# Antibody variants against small ribosomal subunit protein uS15

The target is small ribosomal subunit protein uS15: MYLDQKEKEDIFTKHGKGAKDTGSAEGQIALFTYRINHLTGHLKKNRKDYNTERSLVKLVGKRRSLLDYLTKKDVLRYRAIVKELGLRK

The starting antibody Fv, with heavy (HC) and light (LC) chains each numbered sequentially: VH: QVQLQQPGAELVRPGASVKLSCKASGYTFTEYLMNWFKQRPDQGLEWIGRIIPVNGIPHYNQKFKDKAILTVDRSSSTAYMQLSSLTSEDSAVYYCTRENVSDDDDDFLDYWGQGTSVTVSS VL: DVVMTQTPLSLPVSLGDQASISCRSSQTVQDSNGNTYLHWYLQKPGQSPKLLIYKVSNRASGVPDRFSGSGSGTDFTLKISRVEAEDLGVYFCSQSLQSPLTFGGGTKLEIK

Co-folded model of the target and the binder:
């Protein structure tokens, strides 16, 4: 499961500070969200992919860590990215 | 404090269905996997399956794929298992248990519910 | 399915004795990165199982250091250096590398 370079650039253009801003918290949260959604779609078709189940939940944990970072750093940025990506508690 | 709350007992008739609950508290429900086990006297522990709470996708032991349906309610942090077409072979204690998936020490079952004793009798 | 075979099935001991429980897997439980997904649980009478040792040798939180795990390949051992009354119950080994998750049949630790 992976994104090509153009797809990553599109994510950071939309949610980060630009196509080459791969370090922004919002860009990384968006990247993890895209990967989680992709793996969810994969698992709906391939229920026997055991490694993907664990990888998906690990990504959820990593995304949560970044969201917690944003909450402490700037709650308004946190609220914005949560709304933009349609994330829930 | 991590807790998995299960009702203590269910008495059901043959041919019926039962829906068992497992209410999680003390942790972020969507950041772990939830597993279900069957334990009968003298037969040890059998894995029924697990479910990914964040998306609701289950993964069943093939032995139980026509017996059990796993679901979650994320808003109440509750996992459910429905058992159908009950027979005496389904009389057992059923456990829910959390699967740790942290980067350091994943893939073990670190907290268990107290179990629900299901008795199937006419 | 990965079959987990425990020996002995029953282990009578006197308090203060050393106890040793063996677990054999029918195939490797180690992944390509070298992680070994072999765990030990204790089920005390009337209770649910509780994690004791994870990934061969790591004690879960609150587990006394008289419990130790070892092994490699397909052969694993749980040792209790000085058995206490609170250690009585049924010990299970398990593997979590492959679906379905499987447990050994259990070893009942009991007083002679």
């Amino acid at each position: 499961m992976y994104l090509d370079q153009k797809e990553k650039e599109d994510i950071f253009t939309k949610h980060g500070k630009g196509a080459k801003d791969t370090g922004s918290a919002e860009g990384q949260i968006a990247l993890f969200t895209y990967r989680i959604n992709h793996l969810t779609g994969h698992l709906k078709k391939n229920r026997k992919d055991y490694n993907t189940e664990r990888s998906l939940v690990k990504l959820v944990g990593k995304r949560r860590s970044l969201l917690d970072y944003l909450t402490k750093k700037d709650v308004l940025r946190y609220r914005a990215i949560v709304k933009e990506l349609g994330l829930r508690k | 404090q991590v807790q998995l709350q299960q009702p203590g007992a269910e008495l059901v008739r043959p041919g019926a269905s039962v829906k068992l609950s497992c209410k999680a508290s003390g942790y972020t429900f969507t950041e772990y996997l939830m597993n279900w086990f069957k334990q009968r006297p003298d037969q040890g522990l059998e894995w029924i399956g697990r479910i990914i709470p964040v998306n609701g996708i289950p993964h069943y032991n093939q032995k139980f794929k026509d017996k059990a349906i796993l679901t979650v309610d994320r808003s109440s942090s509750t996992a459910y298992m429905q058992l159908s077409s009950l027979t005496s072979e389904d009389s057992a204690v059923y456990y829910c248990t959390r699967e740790n998936v942290s980067d350091d020490d994943d893939d073990f079952l670190d907290y268990w519910g107290q179990g629900t004793s299901v008795t199937v009798s006419s | 399915d990965v079959v987990m075979t425990q020996t002995p099935l029953s282990l009578p001991v006197s308090l203060g004795d050393q106890a040793s429980i063996s677990c054999r897997s029918s195939q490797t439980v180690q992944d390509s990165n070298g992680n070994t997904y072999l765990h030990w649980y204790l089920q005390k009478p009337g209770q649910s199982p509780k994690l004791l040792i994870y990934k061969v040798s790591n004690r879960a939180s609150g587990v006394p250091d008289r419990f130790s795990g070892s092994g490699s390949g397909t052969d694993f051992t749980l040792k209790i250096s000085r058995v206490e009354a609170e250690d009585l119950g049924v010990y299970f080994c398990s593997q979590s590398l492959q679906s379905p998750l499987t447990f050994g049949g259990g070893t009942k630790l009991e007083i002679k």

Every structure and binding outcome described here is a computed prediction, and none comes from an experiment.

Variant 1. HC Ile52Thr puts a smaller, polar side chain into CDR-H2. The starting design has no reliable placement on the target, so Ile52 has no identifiable partners. The variant is expected to be a weaker binder than the start. It also lacks a dependable pose, which leaves the decline unexplained.

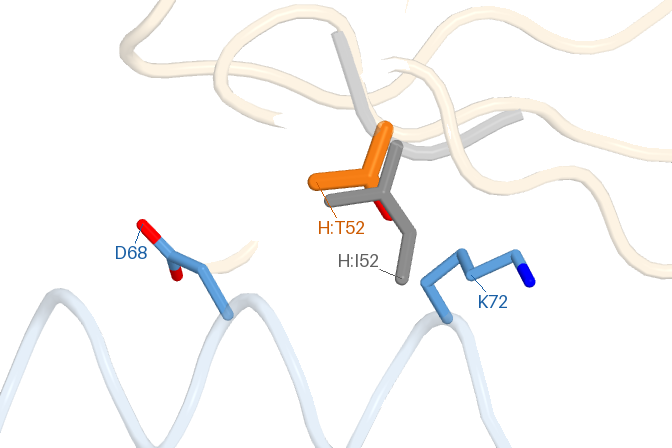
HC Ile52Thr near target Asp68 and Lys72, with the old binder overlaid on the new pose, the old side chain gray, the new one orange and target residues blue. Dashes in these pictures mark polar contacts in a single prediction; the discussion ignores those that don't recur across predictions.

Variant 2. HC Tyr32His in CDR-H1 comes with HC Val101Phe and HC Ser102Thr in CDR-H3, all at positions without established contacts. A weaker binder is expected, and the start remains the running best. The placement is still uncertain, and the three effects cannot be separated.

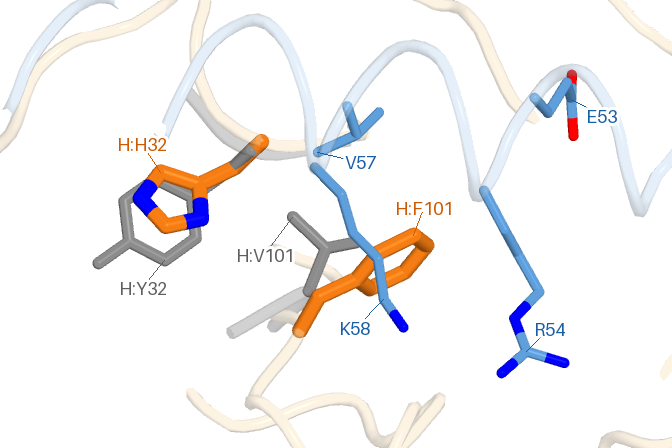
HC Val101Phe and HC Tyr32His, with target Glu53, Arg54, Val57 and Lys58.

Variant 3. HC Arg50Trp trades a positive charge in CDR-H2, with no known partner so far, for a broad aromatic ring. This too is expected to be a weaker binder than the start. No trustworthy pose emerges to show whether the lost charge or the added bulk matters.

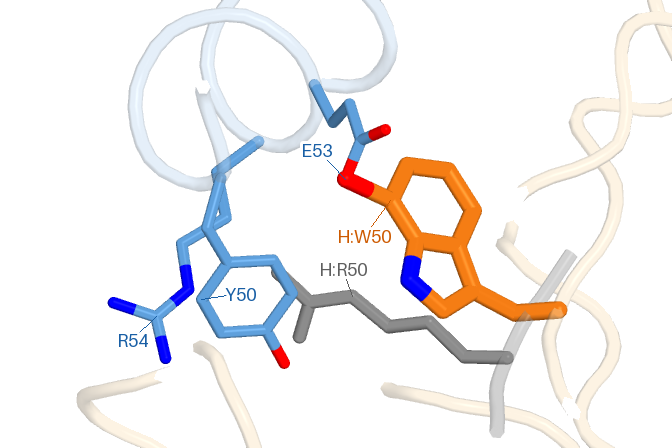
HC Arg50Trp, with target Tyr50, Glu53 and Arg54.

Variant 4. HC Asp103Trp replaces the first of five consecutive aspartates in CDR-H3, again with no contacts to go on. The expectation is a weaker binder, so the swap is dropped. The complex stays unresolved, although an acid may simply suit this lysine- and arginine-rich target better.

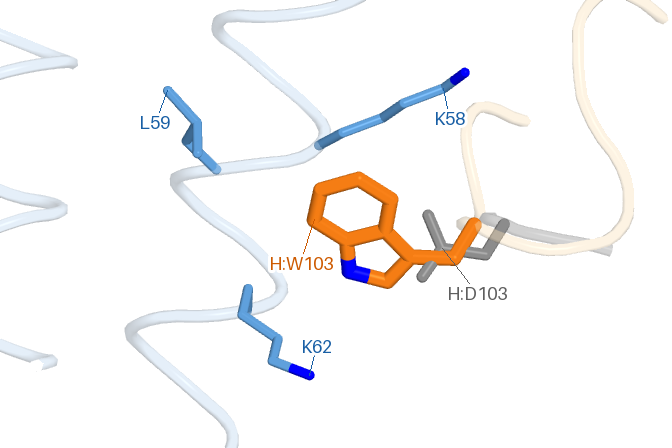
HC Asp103Trp, with target Lys58, Leu59 and Lys62.

Variant 5. HC Glu99Gln neutralizes a charge at the base of CDR-H3 while preserving the side chain's shape. Glu99 has no assignable partner. The variant is expected to be a much stronger binder and becomes the running best. The antibody now takes a defined position, yet Gln99 makes no consistent contact with the target. The benefit may be indirect, perhaps through the conformation of this very acidic loop.

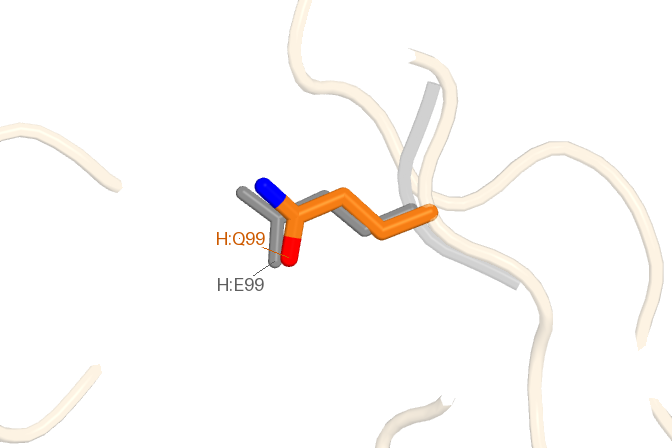
HC Glu99Gln, with the old binder overlaid on the new pose and no target residue near enough to show.

Variant 6. HC Glu31Phe, HC Val101Asn and LC Leu97Trp are made together. In CDR-H1, Glu31 lies against target Arg64 but near the like charge of Asp68. Val101 rests on target Val57 and Gly61 and has a backbone hydrogen bond to Arg64, while Leu97 in CDR-L3 grazes target Arg54. The variant is expected to be neither a stronger nor a weaker binder, and the running best stands. Phe31 covers target Arg64 and Leu67, with a backbone hydrogen bond to the former. Asn101 stays against target Val57 and hydrogen-bonds to its backbone and to Arg64, and Trp97 leans on Arg54. The cost of stripping water from polar groups may offset these gains.

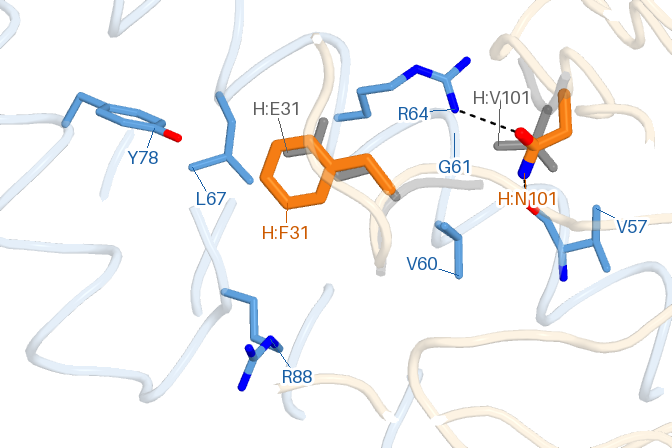
HC Val101Asn and HC Glu31Phe, with target residues including Val57, Gly61, Arg64 and Leu67.

Variant 7. HC Pro58Ala changes a CDR-H2 residue that only brushes target Arg47. A much weaker binder is expected, and the swap is set aside. The defined pose disappears. So light a contact hardly explains this, but proline restricts the backbone, and the loop may need that restraint in this sequence context.

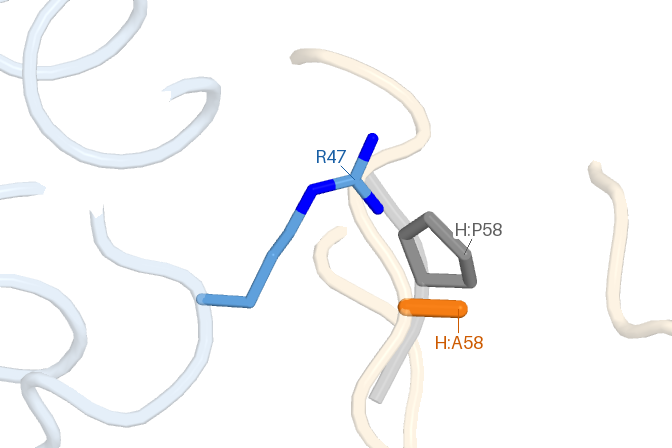
HC Pro58Ala, with target Arg47.

Variant 8. HC Glu31Asp and HC Val54Tyr accompany a repeat of HC Pro58Ala. Glu31 sits against target Arg64 and near Asp68. Val54 in CDR-H2 scarcely reaches target Ile36, Val60 and Arg63, and Pro58 skims Arg47. The combination is expected to be a stronger binder, and all three swaps enter the running best. Asp31 forms a salt bridge with target Arg64, and the clash of charge with Asp68 is gone. Tyr54 lies on target Ile36 and Val60 and hydrogen-bonds to Arg63, a good match for a hydrophobic ring with a polar tip. Ala58 remains at the margin. The pose also shifts: HC Thr28, Arg50 and Ile52 meet target Arg64, Tyr50 and Glu53, respectively, while HC Tyr32, Ile52 and Ile57 leave Arg64, Leu56 and Thr40. The swaps at HC 31 and 54 plausibly compensate for the missing proline, though neither is tested alone.

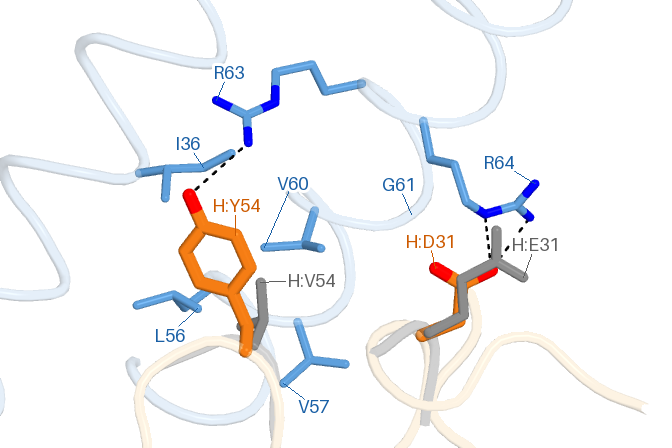
HC Glu31Asp and HC Val54Tyr, with the old binder overlaid on the new pose and target residues including Ile36, Val60, Arg63 and Arg64.

Variant 9. HC Asn100Pro and HC Phe108Gly alter CDR-H3 residues with no lasting target contact, and LC Ser96Leu alters a CDR-L3 residue just within reach of target Tyr50. The result is expected to be a stronger binder, and the set is kept. The new side chains add no direct contact. However, HC Val101 now rests on target Lys58 and HC Asp103 forms a salt bridge to it, while HC Asp107 leaves target Tyr50. Proline and glycine may reshape the loop to present its acid to the lysine.

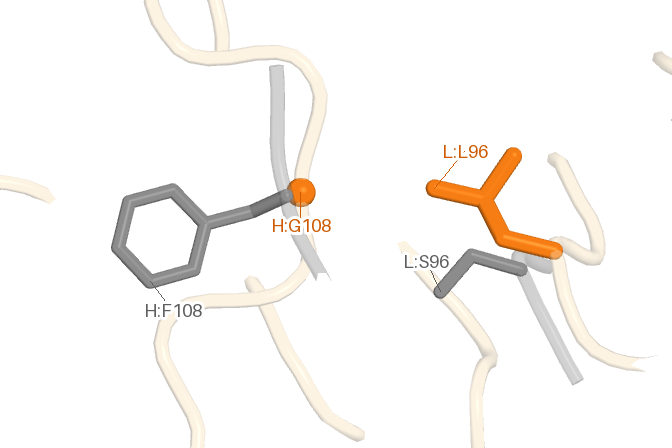
LC Ser96Leu and HC Phe108Gly, with no target residue near enough to show.

Variant 10. HC Leu33Ile, HC Tyr54Leu and HC Asp103Asn each change an interface residue. Leu33 in CDR-H1 sits on target Val57, Tyr54 engages Ile36, Val60 and Arg63, and Asp103 pairs with Lys58. This variant is expected to be a much weaker binder than the running best and is discarded. No reliable pose survives. Leucine cannot supply the tyrosine's hydrogen bond, asparagine cannot form a salt bridge, and isoleucine branches differently, so any or all may contribute.

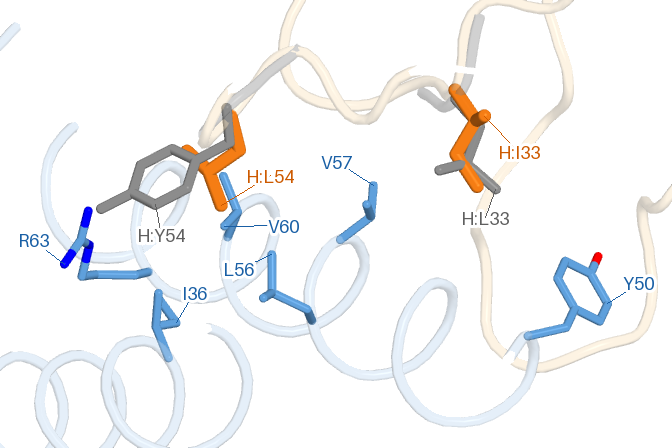
HC Tyr54Leu and HC Leu33Ile, overlaid on the earlier design's pose, with target residues including Ile36, Val57, Val60 and Arg63.

Variant 11. LC Pro100Val replaces a CDR-L3 proline that has no regular contact with the target. The single swap is expected to give a stronger binder and joins the running best. Val100 also stays clear of the target, but LC Leu96 gains a backbone hydrogen bond to target Tyr50 and LC Ser99 settles against the same residue. Removing the proline probably lets the loop fit around that tyrosine.

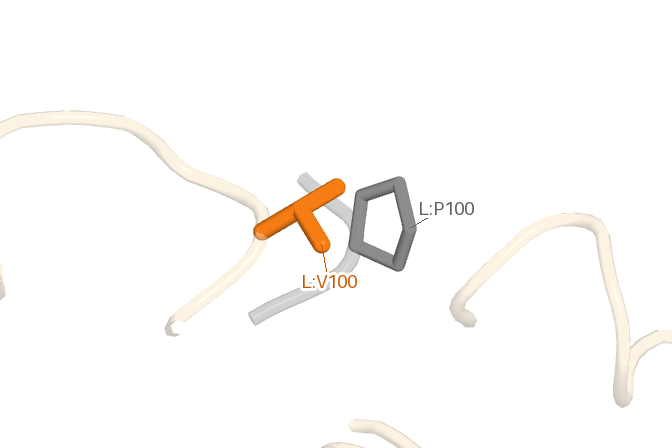
LC Pro100Val, with no target residue near enough to show.

Variant 12. HC Thr28Tyr and HC Asp31Gln in CDR-H1 are combined with HC Gln99Asp. Thr28 touches target Arg64, Asp31 forms a salt bridge with it, and Gln99 by now hydrogen-bonds to target Tyr50. A weaker binder is expected, leaving the running best unchanged. Tyr28 keeps its hold on target Arg64 and hydrogen-bonds to Asp68. Gln31 lies along target Val60, Gly61 and Arg64, and Asp99 both bonds to and presses on Tyr50. HC Leu33 and Tyr54 gain packing too. However, the salt bridges to target Arg64 and Lys58 vanish, as do the LC Leu96 hydrogen bond and the contact of HC Ile52 with target Val57. The added packing apparently cannot repay those losses.

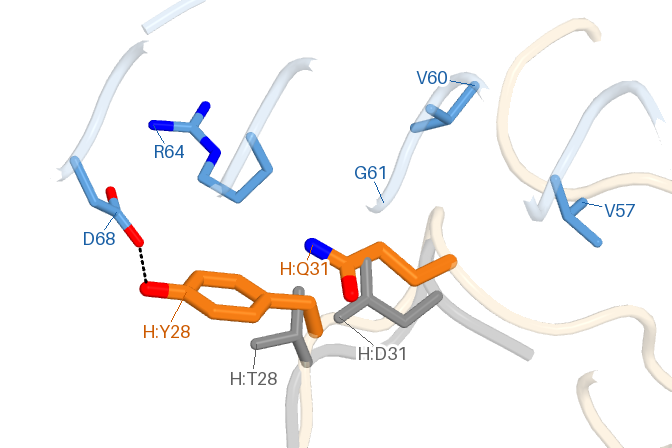
HC Asp31Gln and HC Thr28Tyr, with target Val57, Val60, Gly61, Arg64 and Asp68.

Variant 13. HC Tyr54Arg and HC Asn55Phe in CDR-H2 come with LC Gln98Lys in CDR-L3. Tyr54 covers target Ile36 and Val60 and bonds to Arg63, Asn55 touches and hydrogen-bonds to Thr40, and Gln98 grazes Tyr50. Relative to the running best, the variant is expected to be a weaker binder, and it is not kept. Phe55 spreads over target Ile36, Thr40, Leu56 and Val60, while LC Lys98 stays peripheral. HC Arg54 still touches target Val60 but brings a positive charge beside Arg63. That repulsion and the lost hydrogen bonds probably outweigh the extra hydrophobic contact.

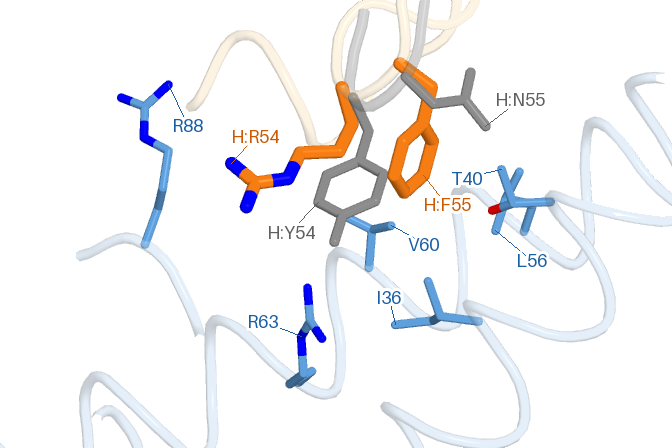
HC Tyr54Arg and HC Asn55Phe, with target residues including Ile36, Thr40, Leu56, Val60 and Arg63.

Variant 14. HC Tyr32Leu, HC Arg50Leu and LC Leu101Pro are introduced together. HC Tyr32 and LC Leu101 lightly touch target Val57 and Tyr50, respectively, while HC Arg50 lies against target Tyr50 and forms a salt bridge with Glu53. The expectation is a much weaker binder, and the running best is retained. The antibody can no longer be placed with confidence. Losing the salt bridge is a plausible cause, although a proline could also distort CDR-L3.

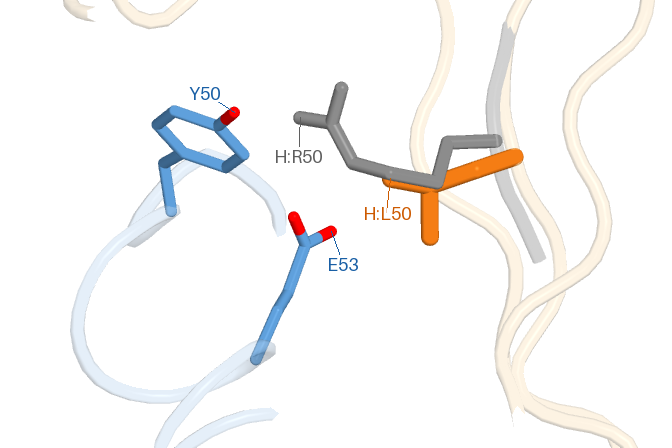
HC Arg50Leu, overlaid on the earlier design's pose, with target Tyr50 and Glu53.

Variant 15. HC Thr28Ala trims a side chain that rests on target Arg64. The variant is expected to be about as strong a binder as the running best, which stays in place. Ala28 maintains the contact, suggesting that the threonine hydroxyl contributes little.

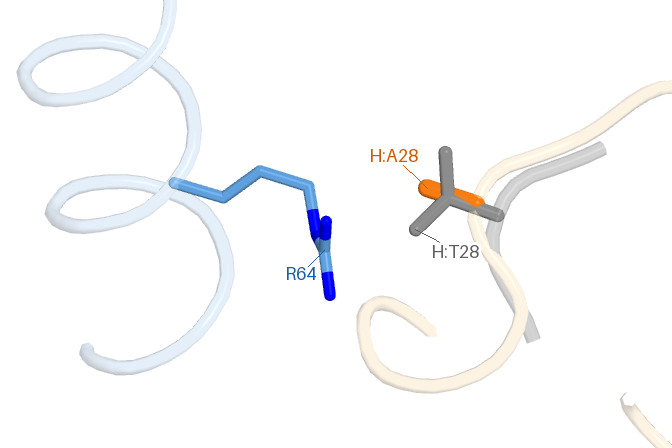
HC Thr28Ala, with target Arg64.

The best design overall is variant 11, which is expected to be a much stronger binder than the start. It carries HC Glu31Asp, Val54Tyr, Pro58Ala, Glu99Gln, Asn100Pro and Phe108Gly, together with LC Ser96Leu and Pro100Val.

Its sequence is: VH: QVQLQQPGAELVRPGASVKLSCKASGYTFTDYLMNWFKQRPDQGLEWIGRIIPYNGIAHYNQKFKDKAILTVDRSSSTAYMQLSSLTSEDSAVYYCTRQPVSDDDDDGLDYWGQGTSVTVSS VL: DVVMTQTPLSLPVSLGDQASISCRSSQTVQDSNGNTYLHWYLQKPGQSPKLLIYKVSNRASGVPDRFSGSGSGTDFTLKISRVEAEDLGVYFCSQLLQSVLTFGGGTKLEIK

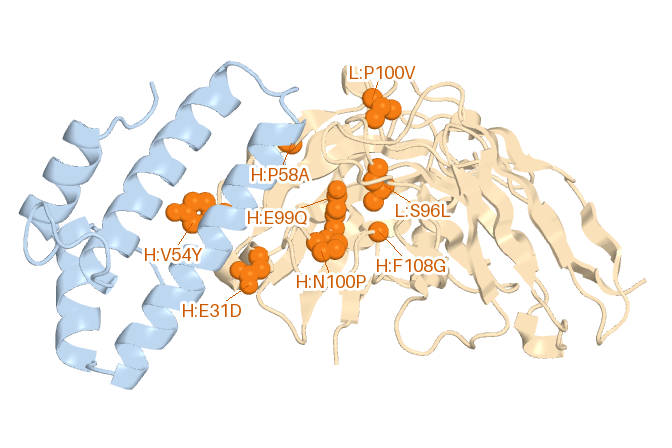
The whole final complex, with the target pale blue, the binder pale orange and side chains that differ from the start as orange spheres.

The predictions favor a binder that covers the hydrophobic patches on this largely helical site and pairs with the charges around them. That means acids at HC 31 and 103 for target Arg64 and Lys58, and arginine at HC 50 for target Glu53. Aliphatic side chains at HC 33, 52 and 101 surround target Val57. Tyrosine at HC 54 covers target Ile36 and Val60 while bonding to Arg63, and asparagine at HC 55 bonds to target Thr40. HC Ile57 and His59 extend the interface to target Leu43, Arg47 and Lys48. Target Tyr50 is held by HC Arg50 and Gln99, LC Ser99 and the backbone of LC Leu96.

The models also reward swaps with little or no direct contact, and the clearest single cases are glutamine at HC 99 and valine at LC 100. They disfavor variants that trade salt bridges or hydrogen bonds for packing, put a positive charge beside target Arg63, or remove HC Pro58 without accompanying changes. Most of these side-chain preferences rest on grouped swaps or on the final modelled contacts, so each is less certain than the overall pattern.